User: The target is a helix-turn-helix domain-containing protein from Mycobacteriaceae, and the binder is a nanobody.
Target sequence: MTERHGCNSPDDSDLLTVQEAATTLRVTDRTVQRYIQQGHLKGVRLPGGRLLRVRRADVEALAKAVAL
Starting binder, the first template: QVQLVESGGGLVQAGDSLRLSCAASGLTDRLLAQGWFRQAPGREREFVASIRVFSDTTYGTDSVKGRFAISRDNAKNTMYLQMNSLKPEDTAVYYCAAVGVTSSRTYLRYWGQGTQVTVSS

This is the structural model for those sequences.
């Protein structure tokens, strides 16, 4: 986990793209989008509403849970 | 809540194949992953293989690599373990496991009661 310095936007370093989340979870981008659609993972939309992100902490918790 | 029921275990000869099934019922729309563990007498339970729901992504332990294949029928919420080239050391109780998520995004692990696989030499 990396702290971010020099920016007033807290937790920017804690947001992942769908692609980054998929890599962490070892699933496809489409599966991450499905997790978000079904409410299993909270999606975060950046200003403008087009860019979708997920919190690193949420992805890491899900990854740990599904690693069985 | 989710219930898991294993089936397909039995007594077979070394070299034989067997297919285990794990049917999930209940609130299955919240499942994220399923997997197989096994426990031989006098040994600790060990991970065998797992699969992500709605994904082709699977994982397996080295000792079964190339011999066991995990798969899932997403419409039936049923996971399978195809076991080929069985050896006496594969003798164990095989447990189905699953991970689900609540509406508050809490993760729960579920276990079946197990199915016995016995491989005679």
């Amino acid at each position: 986990m990396t702290e971010r310095h020099g920016c007033n936007s807290p937790d920017d370093s804690d947001l992942l793209t769908v692609q980054e989340a998929a890599t962490t979870l070892r699933v496809t981008d489409r599966t991450v989008q499905r997790y978000i659609q079904q409410g299993h993972l909270k999606g975060v939309r950046l200003p403008g509403g087009r860019l979708l992100r997920v919190r690193r902490a949420d992805v890491e918790a899900l990854a740990k849970a599904v690693a069985l | 809540q989710v219930q898991l029921v294993e089936s397909g275990g039995g007594l077979v000869q070394a070299g034989d194949s067997l297919r285990l099934s794990c049917a999930a019922s209940g609130l299955t729309d919240r499942l994220l992953a399923q997997g197989w563990f096994r426990q031989a007498p006098g040994r600790e339970r060990e991970f065998v293989a797992s699969i992500r729901v709605f994904s082709d992504t699977t994982y397996g332990t080295d000792s079964v690599k190339g011999r066991f294949a995990i798969s899932r029928d997403n419409a039936k919420n049923t996971m399978y373990l195809q076991m080929n080239s069985l050896k006496p050391e594969d003798t164990a109780v095989y447990y189905c496991a699953a991970v689900g998520v609540t509406s508050s995004r809490t993760y729960l692990r579920y276990w079946g009661q197990g199915t016995q696989v016995t491989v005679s030499s």

Advisor: Every structure and every binding outcome discussed here is computed; nothing has been measured in a laboratory.

User: The first design puts glycine in place of Arg105 and phenylalanine in place of Tyr107, both in CDR3, numbering straight along the chain. In the template, Arg105's side chain hydrogen-bonds to the backbone of target Gly39 and lies against Lys42, while Tyr107 rests on target Ala61, Leu62 and Ala65. What happens to binding?

Advisor: It probably deteriorates, so the template stays. The model finds no reliable placement for this design, so new contacts can't be read. Glycine has no side chain to replace arginine's hydrogen bond, which may be part of the loss, though the two substitutions aren't separated.

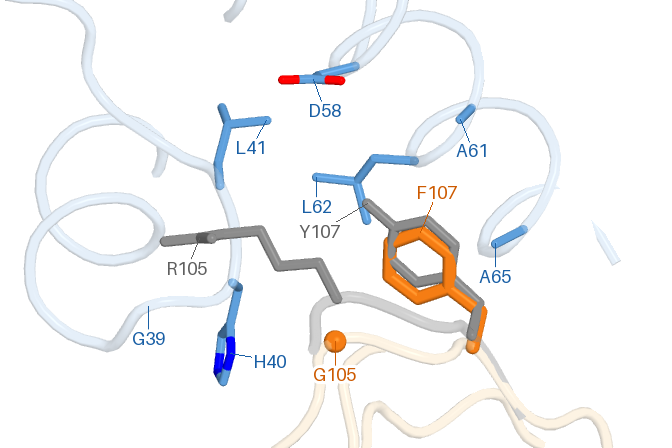
Glycine in place of Arg105 and phenylalanine in place of Tyr107, near target Gly39, His40, Ala61, Leu62 and Ala65; old side chains are gray, new ones orange and target residues blue. Dashes in these pictures mark polar contacts in a single prediction; the text goes by what most predictions agree on, which may be fewer bonds.

User: Next, proline in place of Ala33 in CDR1 and glutamine in place of Val101 in CDR3. Ala33 sits against target Val66, and Val101 against target His40. Is binding to the target diminished?

Advisor: Yes, the prediction has it strongly diminished, and the template is kept. No trustworthy pose emerges. Proline restricts the backbone, so it may disturb CDR1, but glutamine could share the blame.

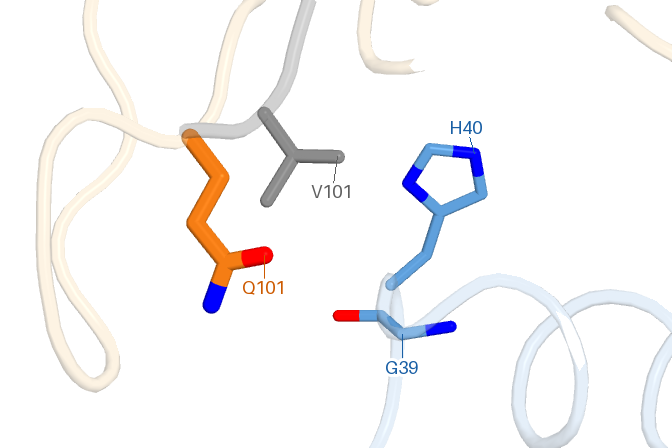
Glutamine in place of Val101, beside target Gly39 and His40.

User: Now valine in place of Thr57 in CDR2 and arginine in place of Val99 in CDR3. Thr57's side chain hydrogen-bonds to the backbone of target Arg26; Val99 touches target Ala65, Val66 and Leu68. Stronger or weaker?

Advisor: Weaker, by prediction, so the template is unchanged. The new contacts are unresolved. Valine can't make threonine's side-chain hydrogen bond, and arginine brings charge to a nonpolar patch; either could plausibly hurt.

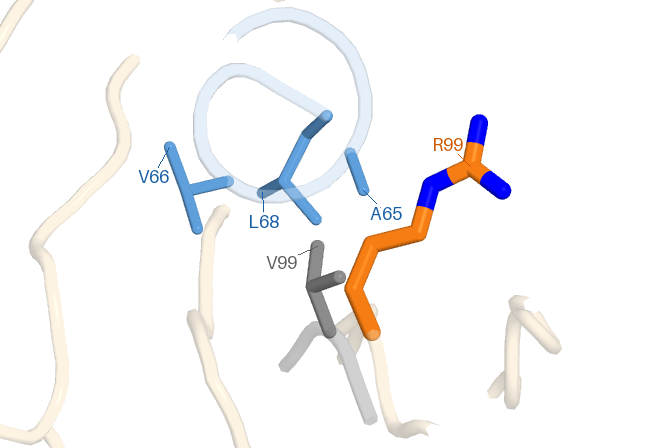
Arginine in place of Val99, beside target Ala65, Val66 and Leu68.

User: Take alanine in place of Arg105 and leucine in place of Tyr107. Arg105 still holds target Gly39 and Lys42, and Tyr107 still covers Ala61, Leu62 and Ala65. Is this pair likely to make the binder stickier toward the target?

Advisor: No, likely much less sticky, and the template stands. The model can't place this design with confidence. Leucine is nonpolar but has no aromatic ring, and alanine can't hydrogen-bond through its side chain. Both losses may count.

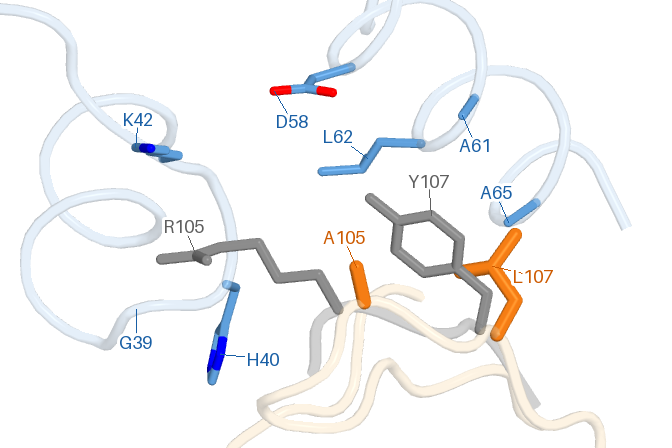
Alanine in place of Arg105 and leucine in place of Tyr107, laid onto the template's pose near target Gly39, Lys42, Ala61, Leu62 and Ala65.

User: Consider valine in place of Thr57 again, now with aspartate in place of Tyr107. The old residues touch target Arg26 and the Ala61, Leu62 and Ala65 patch, respectively. Statement: this would impair recognition of the target. True?

Advisor: True; recognition is predicted to be badly impaired, and the template remains. No dependable pose is available. A likely contributor is aspartate's negative charge, which suits a nonpolar patch poorly.

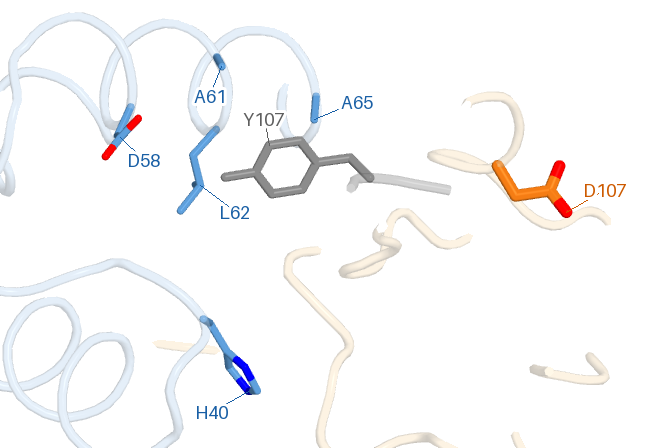
Aspartate in place of Tyr107, laid onto the template's pose near target His40, Ala61, Leu62 and Ala65.

User: Then glutamate in place of Arg105 and lysine in place of Arg109, both in CDR3. Arg105 reaches the backbone of target Gly39 and touches Lys42; Arg109 lies on target Leu68. Gain, loss or no change?

Advisor: A large loss, according to the prediction, so neither substitution is carried forward. The contacts remain undetermined. Glutamate reverses the charge at 105 while lysine keeps it at 109, so the reversal is the likelier problem, though this pair can't prove it.

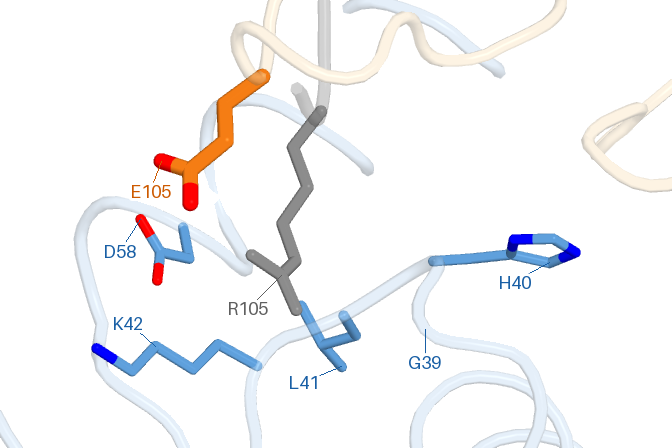
Glutamate in place of Arg105, laid onto the template's pose near target Gly39, His40, Leu41 and Lys42.

User: What happens to binding when the binder carries isoleucine in place of Arg30 in CDR1 and tryptophan in place of Arg109? Arg30 touches target His40, and Arg109 touches Leu68.

Advisor: Binding probably deteriorates sharply, and the template holds. With no convincing pose, the contacts don't explain why. Tryptophan beside a leucine looks reasonable on paper, so nonpolar character alone is a poor guide here.

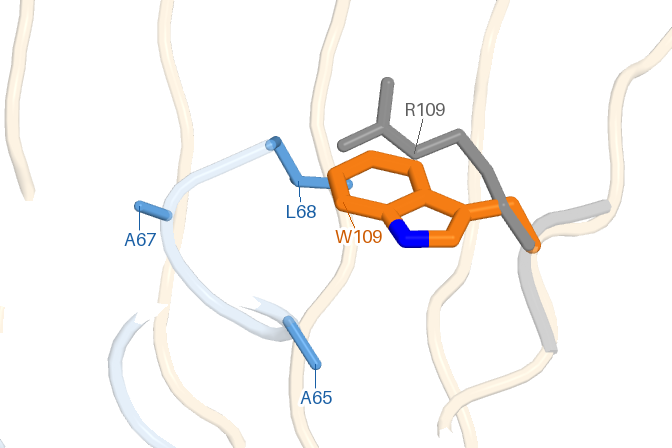
Tryptophan in place of Arg109, laid onto the template's pose near target Ala65, Ala67 and Leu68.

User: Histidine in place of Arg52 and methionine in place of Phe54, both in CDR2. Arg52's side chain hydrogen-bonds to the backbone of target Val66 and touches Val27; Phe54 makes a backbone hydrogen bond to target Thr31 and lies on Arg34. Is binding diminished in this variant?

Advisor: Yes, it is predicted to be diminished, and the template doesn't change. The pose is too uncertain to give new contacts. Histidine is shorter than arginine and may not reach as far, but methionine's share is unknown.

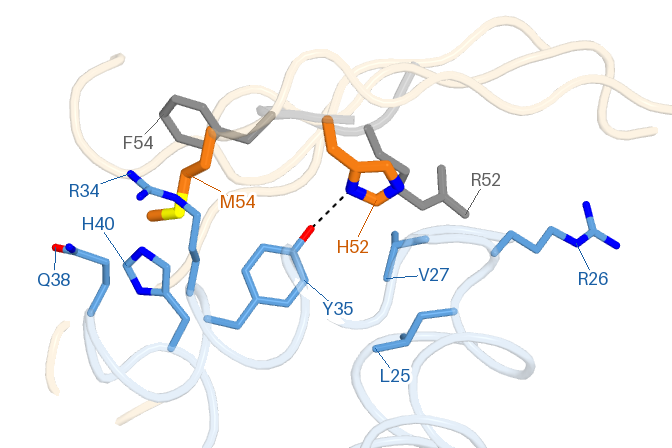
Histidine in place of Arg52 and methionine in place of Phe54, near target Val27, Arg34, Tyr35 and His40.

User: Try isoleucine in place of Phe54 and arginine in place of Val101. Phe54 has the contacts just described, and Val101 touches only target His40. Stronger or weaker?

Advisor: Stronger, by prediction, so both substitutions enter the template. Ile54 lies on target Arg34 and Tyr35. Arg101's side chain hydrogen-bonds to the backbone of Gln38 and Gly39 and to His40. The pose shifts too: Ala33 gains Leu68, and Tyr107 gains a hydrogen bond to the backbone of His40, while Arg30, Leu32 and Arg52 each lose a contact. Arginine's added polar contacts may help, but the pair isn't separated.

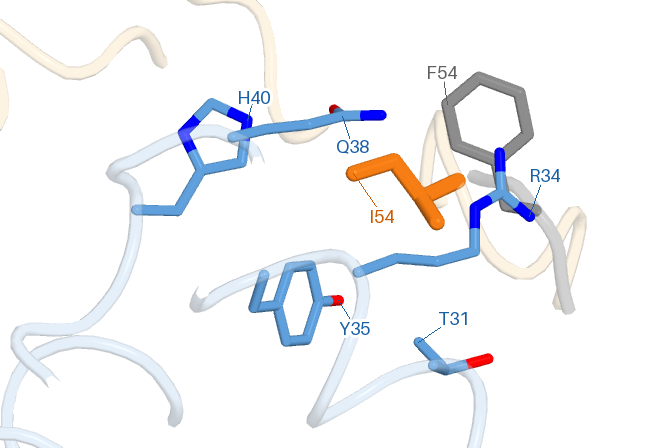
Isoleucine in place of Phe54, near target Thr31, Arg34, Tyr35 and His40.

User: On this new template, lysine replaces Arg30 and histidine replaces Arg109. Arg30 now only grazes target His40, while Arg109 rests on Leu68. Is the change likely to make the binder stickier?

Advisor: No, its stickiness is likely unchanged, and the template is kept. Lys30 still grazes His40 and His109 still rests on Leu68. Tyr107 loses its hydrogen bond to the backbone of His40, apparently at little cost. Keeping the main contacts may explain the level result.

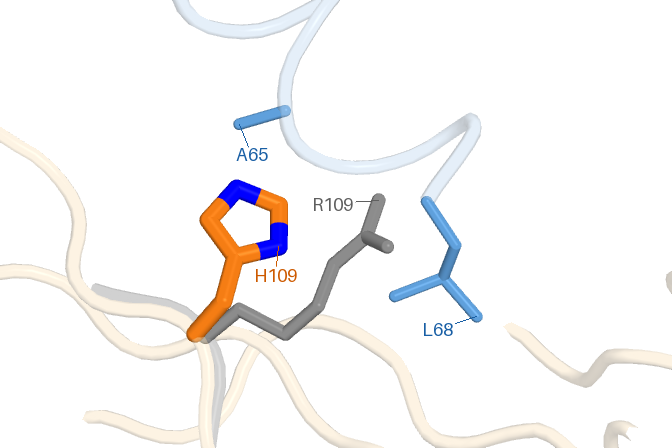
Histidine in place of Arg109, beside target Ala65 and Leu68.

User: Serine in place of Asp29 and arginine in place of Gly35, both in CDR1. Asp29 is at the fringe near target His40, and Gly35 is at the fringe near Leu68. Statement: this would impair recognition. True?

Advisor: True, recognition is predicted to be impaired, so the template stays. Yet Arg35's side chain gains hydrogen bonds to the backbone of target Ala65, Val66 and Ala67, and Leu32, Phe47 and Tyr59 gain contacts. Against that, Ala33 loses Val66 and Leu68, and Val99 loses Leu68. Arginine's bulk may displace these small nonpolar residues.

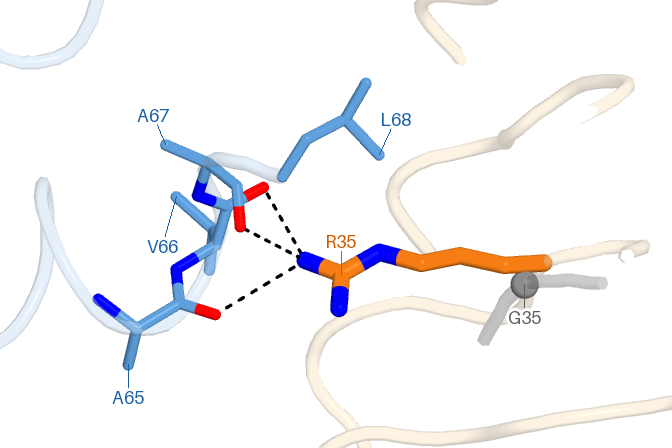
Arginine in place of Gly35, near target Ala65, Val66, Ala67 and Leu68.

User: Aspartate in place of Arg52 and tryptophan in place of Val53, in CDR2. In this template, Arg52's side chain hydrogen-bonds to the backbone of target Leu25 and touches Val66; Val53 has no lasting contact. Gain, loss or no change?

Advisor: A large loss is predicted, and the template is retained. No solid pose supports a contact list. Aspartate is short and negatively charged, so it probably can't stand in for arginine, though bulky tryptophan may also contribute.

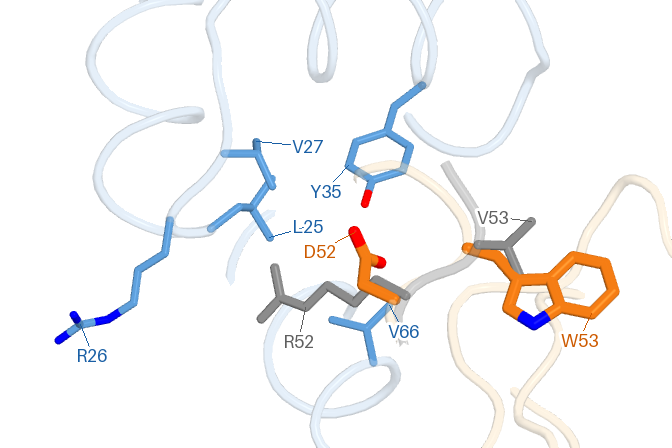
Aspartate in place of Arg52 and tryptophan in place of Val53, laid onto the template's pose near target Leu25, Val27 and Val66.

User: What happens to binding with glutamine in place of Leu32 in CDR1 and tyrosine in place of Ser104 in CDR3? Leu32 sits among target Tyr35, His40 and Leu62; Ser104 just brushes Gly39 and His40.

Advisor: Binding probably deteriorates greatly, leaving the template as it was. The design's placement is unclear. Glutamine puts a polar group where leucine made nonpolar contact, a plausible cause, but tyrosine's effect isn't isolated.

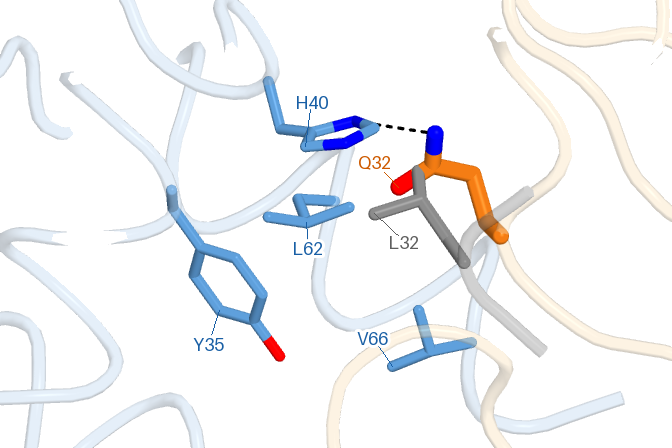
Glutamine in place of Leu32, near target Tyr35, His40, Leu62 and Val66.

User: Isoleucine in place of Leu31 in CDR1 and phenylalanine in place of Tyr107. Leu31 grazes target His40. Tyr107 covers Ala61, Leu62 and Ala65, and its side chain hydrogen-bonds to the backbone of His40. Is binding diminished?

Advisor: No; it is predicted to be enhanced, and both substitutions join the template. Phe107 keeps all three nonpolar contacts but gives up the hydrogen bond, while Ile31 has no lasting contact. An aromatic ring without a polar group may suit this patch better, though the gain belongs to the pair.

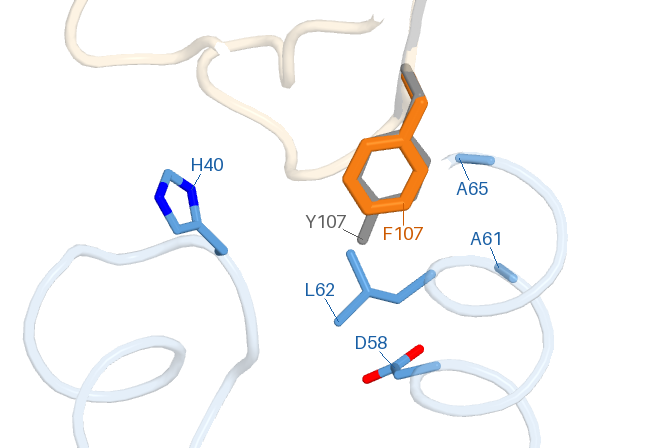
Phenylalanine in place of Tyr107, near target His40, Ala61, Leu62 and Ala65.

User: From that template, alanine replaces Leu32 and valine replaces Ile54. Leu32 contacts target Tyr35, His40 and Leu62; Ile54 contacts Arg34 and Tyr35. Stronger or weaker?

Advisor: Much weaker, by prediction, so the template stands. Ala32 makes only faint contact with His40, Leu62 and Val66. Val54 keeps its neighbors, and adds His40 and a backbone hydrogen bond to Arg34. Arg105 gains a salt bridge with target Asp58 but leaves Leu41, and Arg101 loses hydrogen bonds to Gln38 and His40. Alanine's small size probably costs nonpolar contact that the gains don't repay.

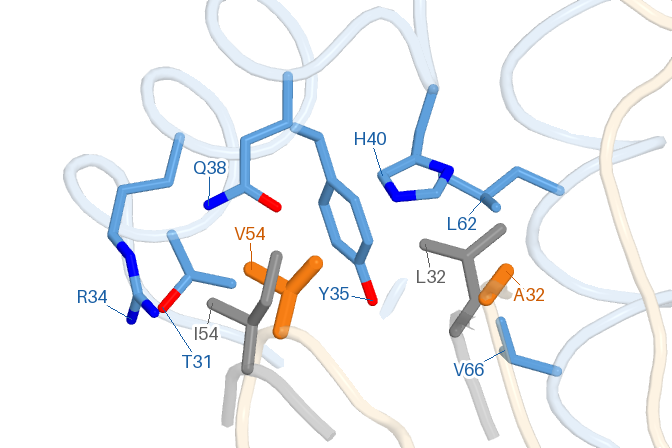
Alanine in place of Leu32 and valine in place of Ile54, near target Arg34, Tyr35, His40 and Leu62.

User: Tyrosine in place of Leu32 and leucine in place of Arg52. Leu32 has the same contacts as before, and Arg52 still holds the backbone of target Leu25 and touches Val66. Is this likely to make the binder stickier?

Advisor: No, likely far less sticky, and the template is unchanged. The model offers no firm pose. Leucine can't make arginine's side-chain hydrogen bond, and tyrosine may be too large or too polar for leucine's place; the two effects can't be told apart.

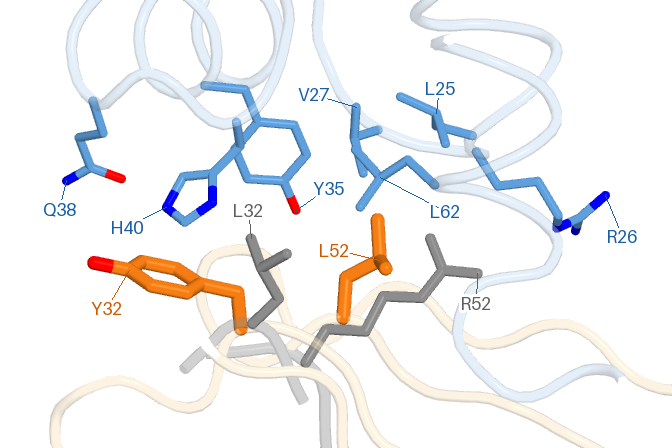
Tyrosine in place of Leu32 and leucine in place of Arg52, near target Leu25, Tyr35, His40 and Leu62.

User: Which design is best overall?

Advisor: The current template, with Ile31, Ile54, Arg101 and Phe107. It is predicted to bind far better than the starting binder, with moderate confidence in its interface.
Best design: QVQLVESGGGLVQAGDSLRLSCAASGLTDRILAQGWFRQAPGREREFVASIRVISDTTYGTDSVKGRFAISRDNAKNTMYLQMNSLKPEDTAVYYCAAVGRTSSRTFLRYWGQGTQVTVSS

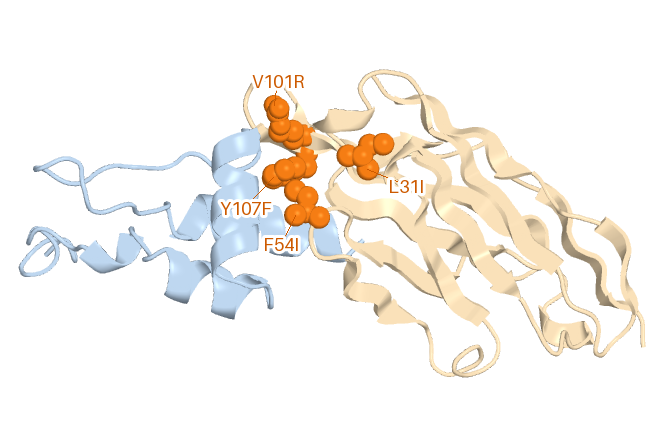
The whole complex, with the target in pale blue, the binder in pale orange and the side chains that differ from the start as orange spheres.

User: So what does this target want from a binder?

Advisor: The predictions favor a nonpolar core with arginines around it. At 107, an aromatic side chain, with phenylalanine in the best design, covers target Ala61, Leu62 and Ala65; the leucine and aspartate designs both fare badly. At 32, leucine fits between Tyr35, His40 and Leu62, and designs with glutamine, alanine or tyrosine all fall far behind. Small nonpolar residues at 33 and 99 suit Val66, Ala65 and Leu68.

Arginine is favored at 52, where histidine, aspartate and leucine all appear in weaker designs, and at 105, where glycine, alanine and glutamate do. At 101, arginine arrives with a predicted gain, shared with isoleucine at 54. Position 109 is less strict: histidine there leaves predicted binding level, alongside lysine at 30.

The predictions advise against negative charge at 52, 105 or 107, a polar or undersized residue at 32, and bulk at 35. Since every design changes two residues, these are leanings, not proven single effects.